Interviewer: The target is a galectin from Culex, possibly a single domain of it: MPNFMESCSFKMHPIGRTLGDGDELELKGNLQHIDTCFSVNFRFGSGIAYHFGVRLHEEGHHEVFQGYKDDALPDWEEHEPEEWSCEDATLDITFRLSGDEIWILVDGEKQFETFESRVPLEQIISIELMDDINWVEEIKLKFNTNEVE

The starting minibinder is: RRRRRTRITIRLFLQRVPNGGGGDEFVIKITIVIETDDGDEEELSARVRAFDEDVDEIIALLLALLLRRRR

Predicted starting complex, target first:
């Protein structure tokens, strides 16, 4: 499969907005069940505010990793890995920002342990898709603004 | 008296298209939609060849043009 998109990064500064409550990142596409991995990083100035990693296996028994890394500190803060069984070729993953929490929706259903951010989400400066992201065909980044009149 | 909400959606749709020159080319359709809760909606789209390192700059340009139109 030719290299379609090996990495992708969205910087908040050129867009002119910060991430916050109610905002979403949605990735849609078609997985090939091969041994590979991909990750999504929400970066802030001194590290990774939220890391979502997936290790894919041919048998369909995948592993999900969620974590936080401040480059000033030696260690990651990580949840226990979670098992994810997915044999469908079509995949729709949404990262929903709810207050200081990040929710993962897989095919519209909330999955995995909710991640509580140690970093105010407004301090996220970029979103980074890394490793084998060839499966992704559509990316949606949604911003909401509430104004009181 | 509550609220005017504005939603901005940035959509990238990646598509393989045939290329007569000896392979497939990849196109990114970038769509930016600004929508208010009273039903107003404005949209601007562009198509670019994939692997253009300026995708972020194109998104920023489209968004700036769309927001300028709303003034």
């Amino acid at each position: 499969m030719p290299n379609f998109m090996e990495s992708c990064s969205f910087k908040m500064h050129p867009i002119g907005r910060t991430l916050g409550d109610g905002d979403e990142l949605e990735l849609k596409g078609n997985l090939q069940h091969i041994d590979t991995c991909f990750s999504v990083n929400f970066r802030f100035g001194s590290g990774i505010a939220y890391h979502f990693g997936v290790r894919l296996h041919e048998e369909g028994h995948h592993e999900v990793f969620q974590g936080y890394k401040d480059d000033a500190l030696p260690d990651w803060e990580e949840h226990e890995p979670e098992e994810w069984s997915c044999e469908d070729a079509t995949l729709d993953i949404t990262f929903r920002l709810s207050g200081d929490e990040i929710w993962i929706l897989v095919d519209g259903e909330k999955q995995f342990e909710t991640f509580e951010s140690r970093v105010p989400l407004e301090q996220i400066i970029s979103i980074e898709l890394m490793d084998d992201i060839n499966w992704v065909e559509e990316i949606k980044l949604k911003f909401n603004t509430n104004e009181v009149e | 008296r509550r609220r005017r909400r504005t939603r901005i959606t940035i959509r990238l749709f990646l598509q393989r298209v045939p290329n007569g020159g000896g392979g497939d080319e990849f196109v990114i359709k970038i769509t930016i939609v600004i929508e208010t809760d009273d039903g107003d909606e404005e949209e601007l789209s562009a198509r670019v060849r994939a692997f253009d390192e300026d995708v972020d700059e194109i998104i920023a340009l489209l968004l700036a043009l769309l927001l300028r139109r709303r003034r």

Designer: All structures and binding outcomes here come from computer prediction, not measurement.

Interviewer: The first mutant is I10M/R11I/A60P. Binder I10 touches target I15 and F143 and pairs backbones with L141, R11 forms a salt bridge with target E138, and A60 meets target P14. What happens?

Designer: Predicted binding is about unchanged, so the starting design remains the baseline. The pose shifts, with M10 now pairing with target F143 and binder L12 with L141. The salt bridge goes, as do hydrogen bonds from binder R4, T6 and R7. Gains and losses may cancel as the strand slides.

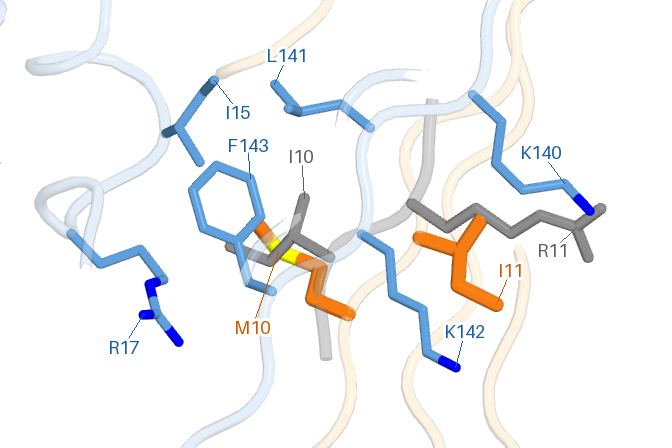
I10M and R11I near target I15, K140 and F143, with the old binder laid onto the new pose, old side chains gray, new ones orange and target residues blue. Throughout, dashed lines are the polar contacts of just the one model drawn; the description keeps to bonds found in a majority of the models.

Interviewer: What about R11F/L12P/F26I? Besides R11's salt bridge, this affects binder L12, which touches target F10 and pairs with I139, and binder F26, which rests on target F4.

Designer: It is predicted to impair binding severely, and no reliable pose emerges. Proline lacks the backbone NH used in strand pairing, making L12P a suspect, though it isn't tested alone.

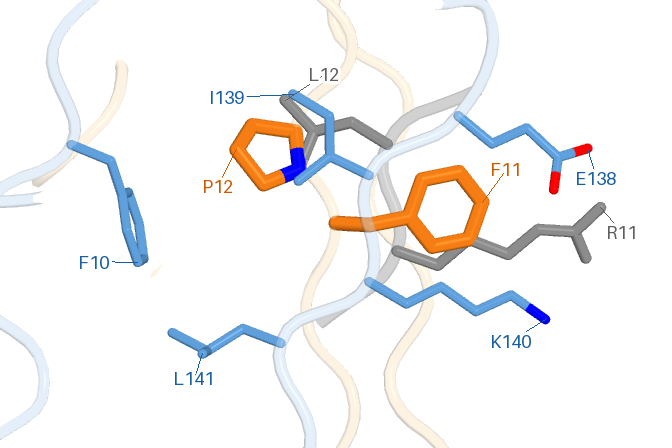
L12P and R11F near target F10, E138 and I139.

Interviewer: And I8V/T9V? Binder I8 touches target R17 and pairs with F143, while T9 lies against target K142.

Designer: The modelled interaction holds level. Those contacts survive, and V8 also presses against F143. Valine is beta-branched like both original residues, which probably suits the strand.

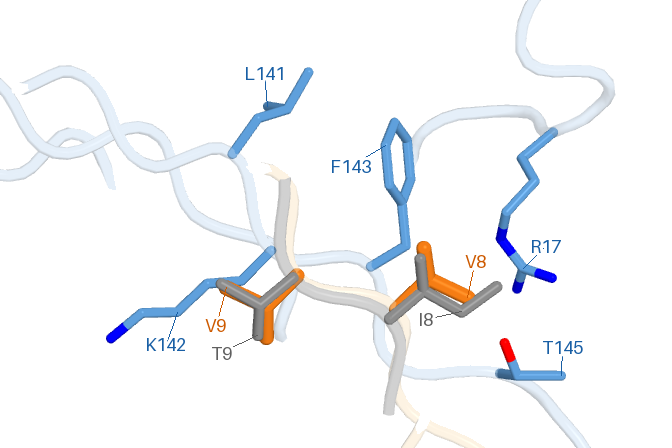
I8V and T9V beside target R17, K142 and F143.

Interviewer: Suppose only T9V is made, next to target K142?

Designer: Expected affinity again stays put, and the baseline stands. Valine keeps the contact, suggesting that threonine's hydroxyl is dispensable.

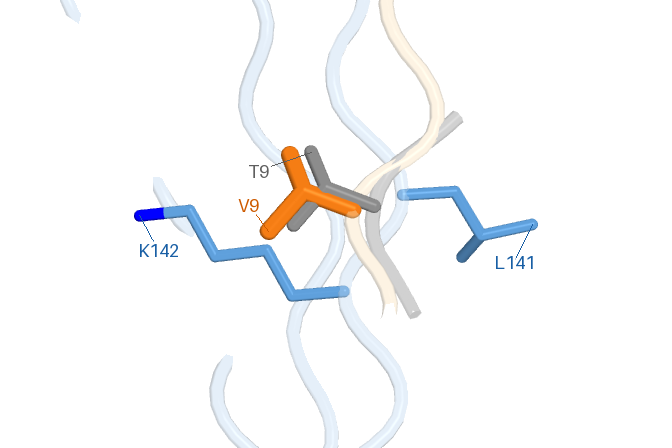
T9V beside target L141 and K142.

Interviewer: Next is R5Q/I8F/L14E. Binder R5 grazes target T145 and N146, I8 sits by R17 and F143, and L14 touches target F4 and pairs with E137.

Designer: The calculation disfavors it and finds no convincing placement. Phenylalanine could crowd position 8, or glutamate could repel target E137, but the effects can't be separated.

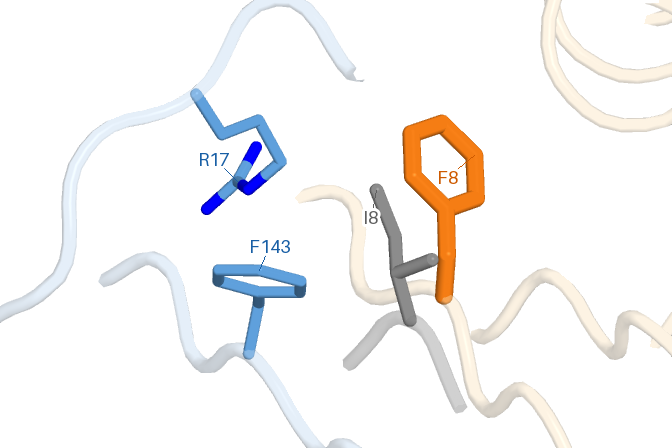
I8F near target R17 and F143, with the mutant laid onto the earlier pose.

Interviewer: How about R4K/R5N/I10Y? Binder R4 pairs with target E147 and forms a salt bridge with E149, R5 has little contact, and I10 lies against target I15 and F143.

Designer: This is expected to reduce affinity, and the pose becomes uncertain. Tyrosine may be too bulky and polar for that hydrophobic patch, although the other mutations could contribute.

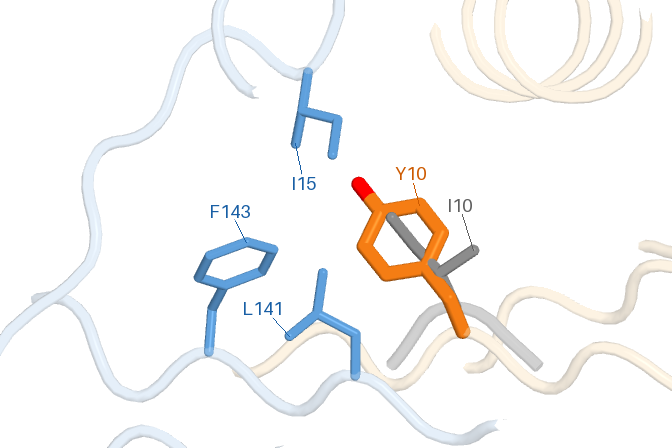
I10Y near target I15, L141 and F143.

Interviewer: L67N changes a binder helix residue with no lasting target contact. Does it matter?

Designer: Predicted binding hardly moves, so it isn't kept. N67 also stays clear of the target. Binder A50 reaches target F4 and binder D56 gains a salt bridge with K11, without evident benefit.

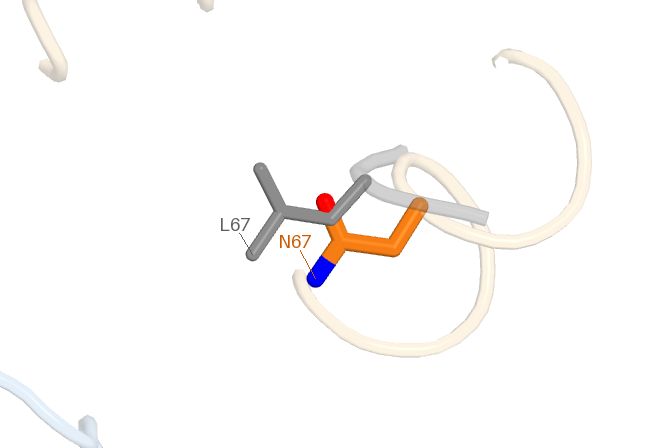
L67N, with no target residue close enough to be drawn.

Interviewer: Then T9A/I10R/Q15V? Binder T9 touches target K142, I10 meets I15 and F143, and Q15 has no regular partner.

Designer: The modelled interaction gets weaker, with no dependable pose. Arginine would bring charge into a hydrophobic patch, a plausible cause, but alanine at 9 also favors a strand less than threonine does.

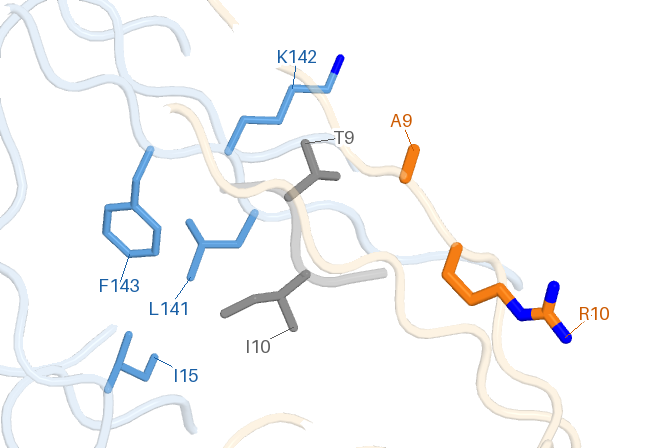
I10R and T9A near target I15, K142 and F143, with the mutant laid onto the earlier pose.

Interviewer: Consider T6L/L63M/R70L. Binder T6 pairs with target T145, L63 touches target I15, and R70 makes no consistent contact.

Designer: This is predicted to improve binding and becomes the baseline. L6 pairs with target N146 and nestles against N146 and V148, while binder R3 gains a salt bridge with E147. M63 only brushes the target, and L70 stays off it. Leucine's added nonpolar contact may help, but the gain belongs to the set.

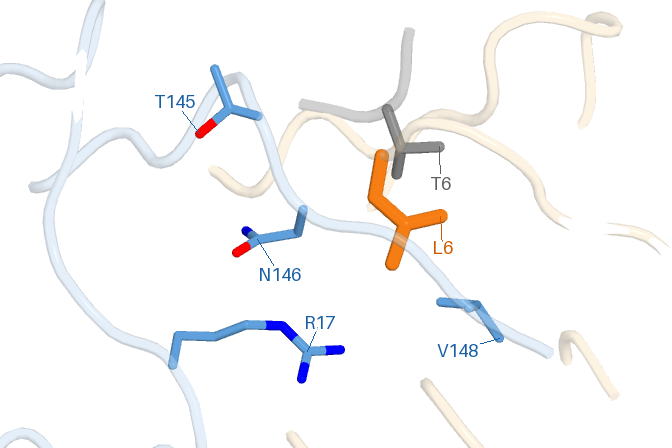
T6L beside target T145, N146 and V148.

Interviewer: On that baseline, what does R5Y do? The binder's arginine only skims target T145 and N146.

Designer: Expected affinity falls sharply, and no trustworthy pose remains. The old contacts are too sparse to explain that.

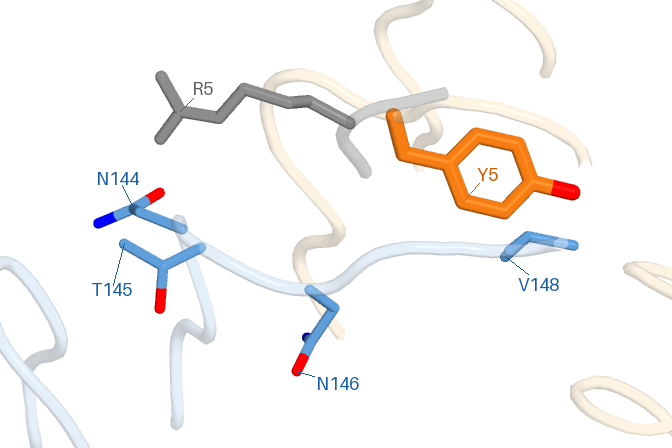
R5Y near target N144, T145 and N146, with the mutant laid onto the earlier pose.

Interviewer: And R5G/L12A/D56E? Along with R5, this changes binder L12, against target F10, and binder D56, in a salt bridge with target K11.

Designer: It is strongly disfavored by the calculation, which cannot place the binder with confidence. Alanine would cover less of F10, but either accompanying mutation could also hurt.

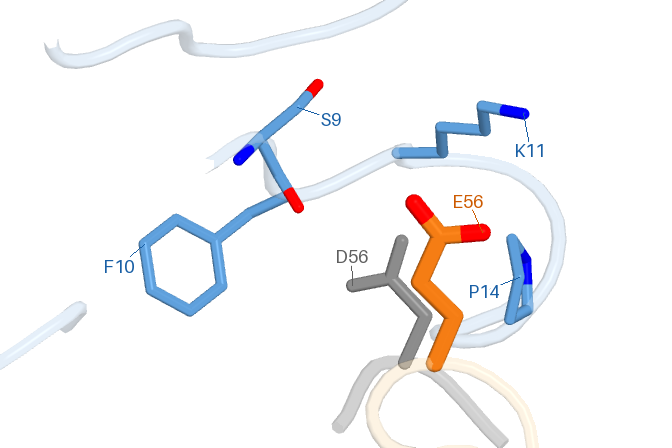
D56E near target F10, K11 and P14.

Interviewer: V55F alters a binder helix position without a stable target contact. What follows?

Designer: It is expected to enhance affinity and joins the baseline. F55 touches target C8, so the larger ring probably spans a gap that valine cannot. Binder R11 also no longer sits close to the like charge of target K140.

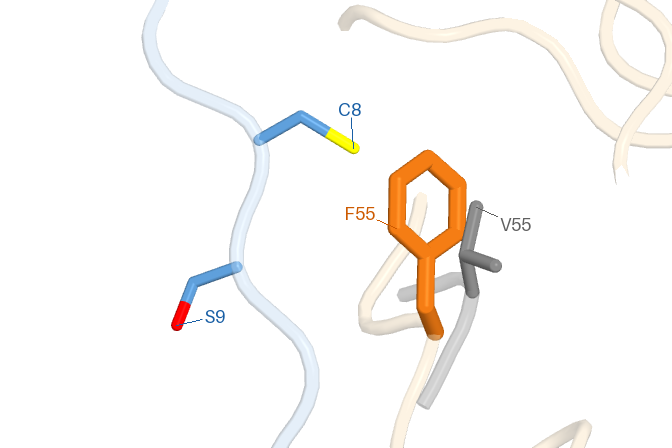
V55F beside target C8 and S9.

Interviewer: What of R5P/L14G? Binder R5 now just grazes target N146, and L14 pairs with target E137 through its backbone.

Designer: The modelled interaction gets stronger, and both mutations carry forward. P5 makes a backbone hydrogen bond to target T145, and G14 keeps the E137 pairing. Proline may hold the loop in a useful shape, unlike the other replacements at 5, though its effect isn't isolated.

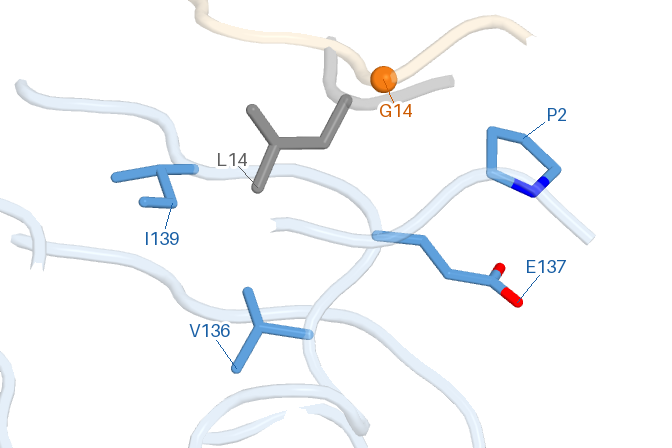
L14G near target V136, E137 and I139.

Interviewer: D52E lengthens a binder loop residue that has no persistent target contact. What is the outcome?

Designer: A large loss of predicted binding. E52 touches target M5 and hydrogen-bonds to the backbone of M5 and E6, but the pose shifts and binder L6 loses the pairing it has by now with target T145. The new contacts may come at the expense of the overall fit.

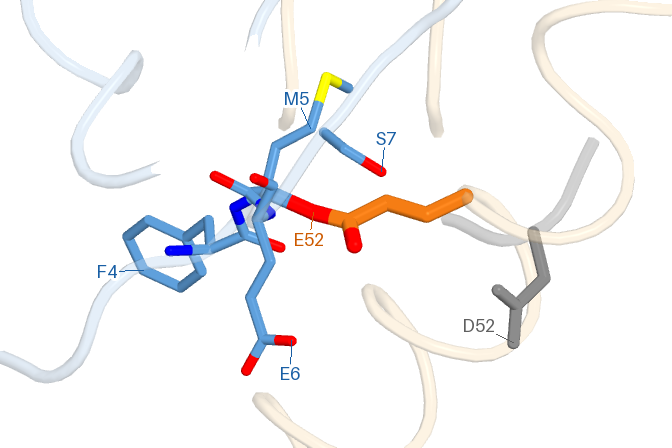
D52E near target M5, E6 and S7.

Interviewer: And L12G? The binder's leucine touches target F4 and F10 and pairs with I139.

Designer: This is predicted to impair binding greatly. The backbone pairing survives, but the contacts with both aromatic rings vanish, and binder F55 meets F10 instead. Leucine probably fills a hydrophobic hollow and steadies the strand, which also fits the mutants containing L12P and L12A.

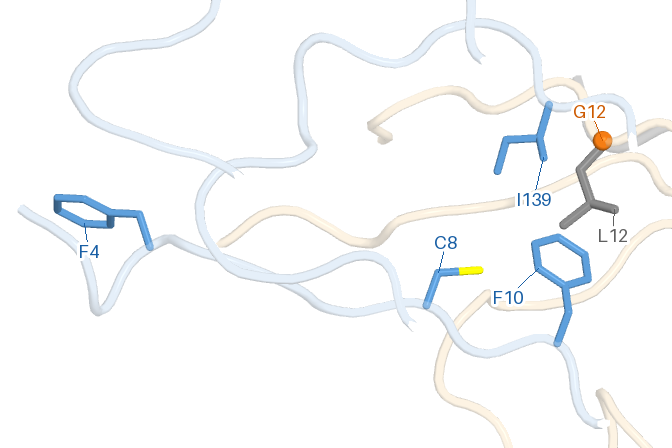
L12G near target F4, F10 and I139.

Interviewer: Take F13I/A64E/L67N. Binder F13 lies against target E138, while A64 and L67 have no sustained target contact.

Designer: The calculation favors it, making it the new baseline. I13 still touches E138, and E64 and N67 remain off the interface. Binder L12 gains contact with target I139, I59 trades F10 for P14, and M63 settles against I15. Isoleucine's strand preference may help, but no single mutation earns the credit, and L67N alone was neutral on the starting design.

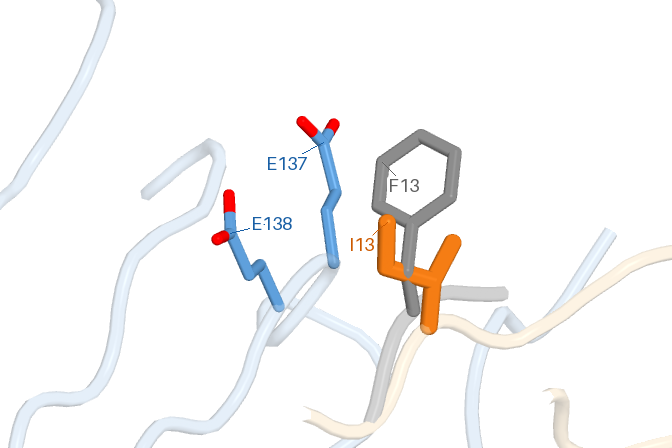
F13I beside target E137 and E138.

Interviewer: What about I8V/G14F/F26D? Binder I8 touches target R17 and F143, G14 brushes N3, F4 and E137, and F26 rests on N3 and F4.

Designer: The modelled interaction gets much weaker, so the baseline stays. F14 gains contact with target V136, E137 and I139, but V8 loses R17 and D26 leaves the target. The pose shifts, breaking binder D56's salt bridge with K11. Since I8V was tolerated earlier, the likelier causes are bulk at 14 or charge replacing the ring beside target F4.

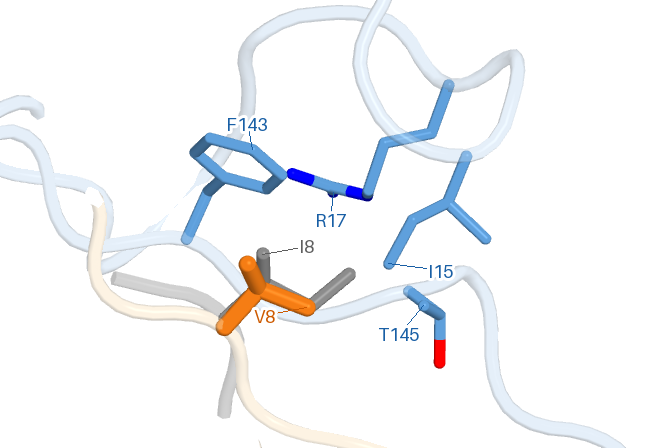
I8V near target I15, R17 and F143.

Interviewer: Which design comes out best overall?

Designer: The one carrying R5P/T6L/F13I/L14G/V55F/L63M/A64E/L67N/R70L. It is predicted to bind far better than the start, with a confidently modelled interface.

Its sequence is: RRRRPLRITIRLIGQRVPNGGGGDEFVIKITIVIETDDGDEEELSARVRAFDEDFDEIIALLMELLNRRLR

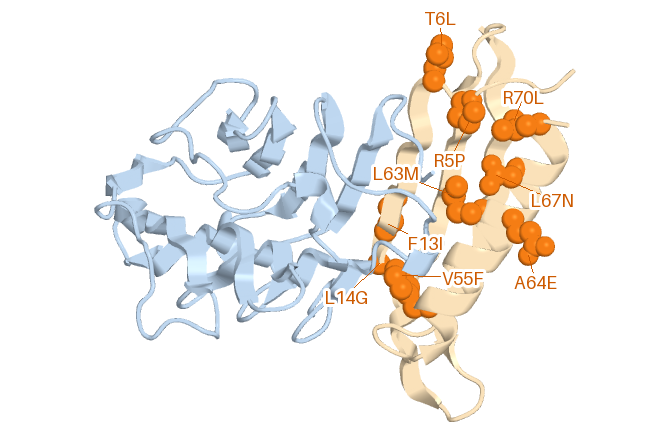
The final complex, with the target pale blue, the binder pale orange and side chains that differ from the start as orange spheres.

Interviewer: What does this target want from a binder?

Designer: The predictions favor a strand whose positions 6, 8, 10 and 12 pair backbones with target T145, F143, L141 and I139. Aliphatic side chains suit these positions, with the clearest evidence for leucine at 12, against target F4 and F10. Binder position 9 accepts threonine or valine, and R11 complements target E138.

Around the strand, the favored design covers target F4 with binder F26, I28 and F51, and the P14 and I15 patch with nonpolar I59, A60 and M63, while binder D56 offsets target K11. Phenylalanine is favored over valine at 55, though its C8 contact is not a feature of the final model. Proline at 5 and glycine at 14 are favored together.

The calculations argue against glycine at 12, tyrosine at 5 and glutamate at 52. Less certainly, because these come with other mutations, they discourage proline or alanine at 12, aromatic or charged residues at 10, and aspartate at 26. Extra contacts bring no predicted gain in the mutants where the pose shifts.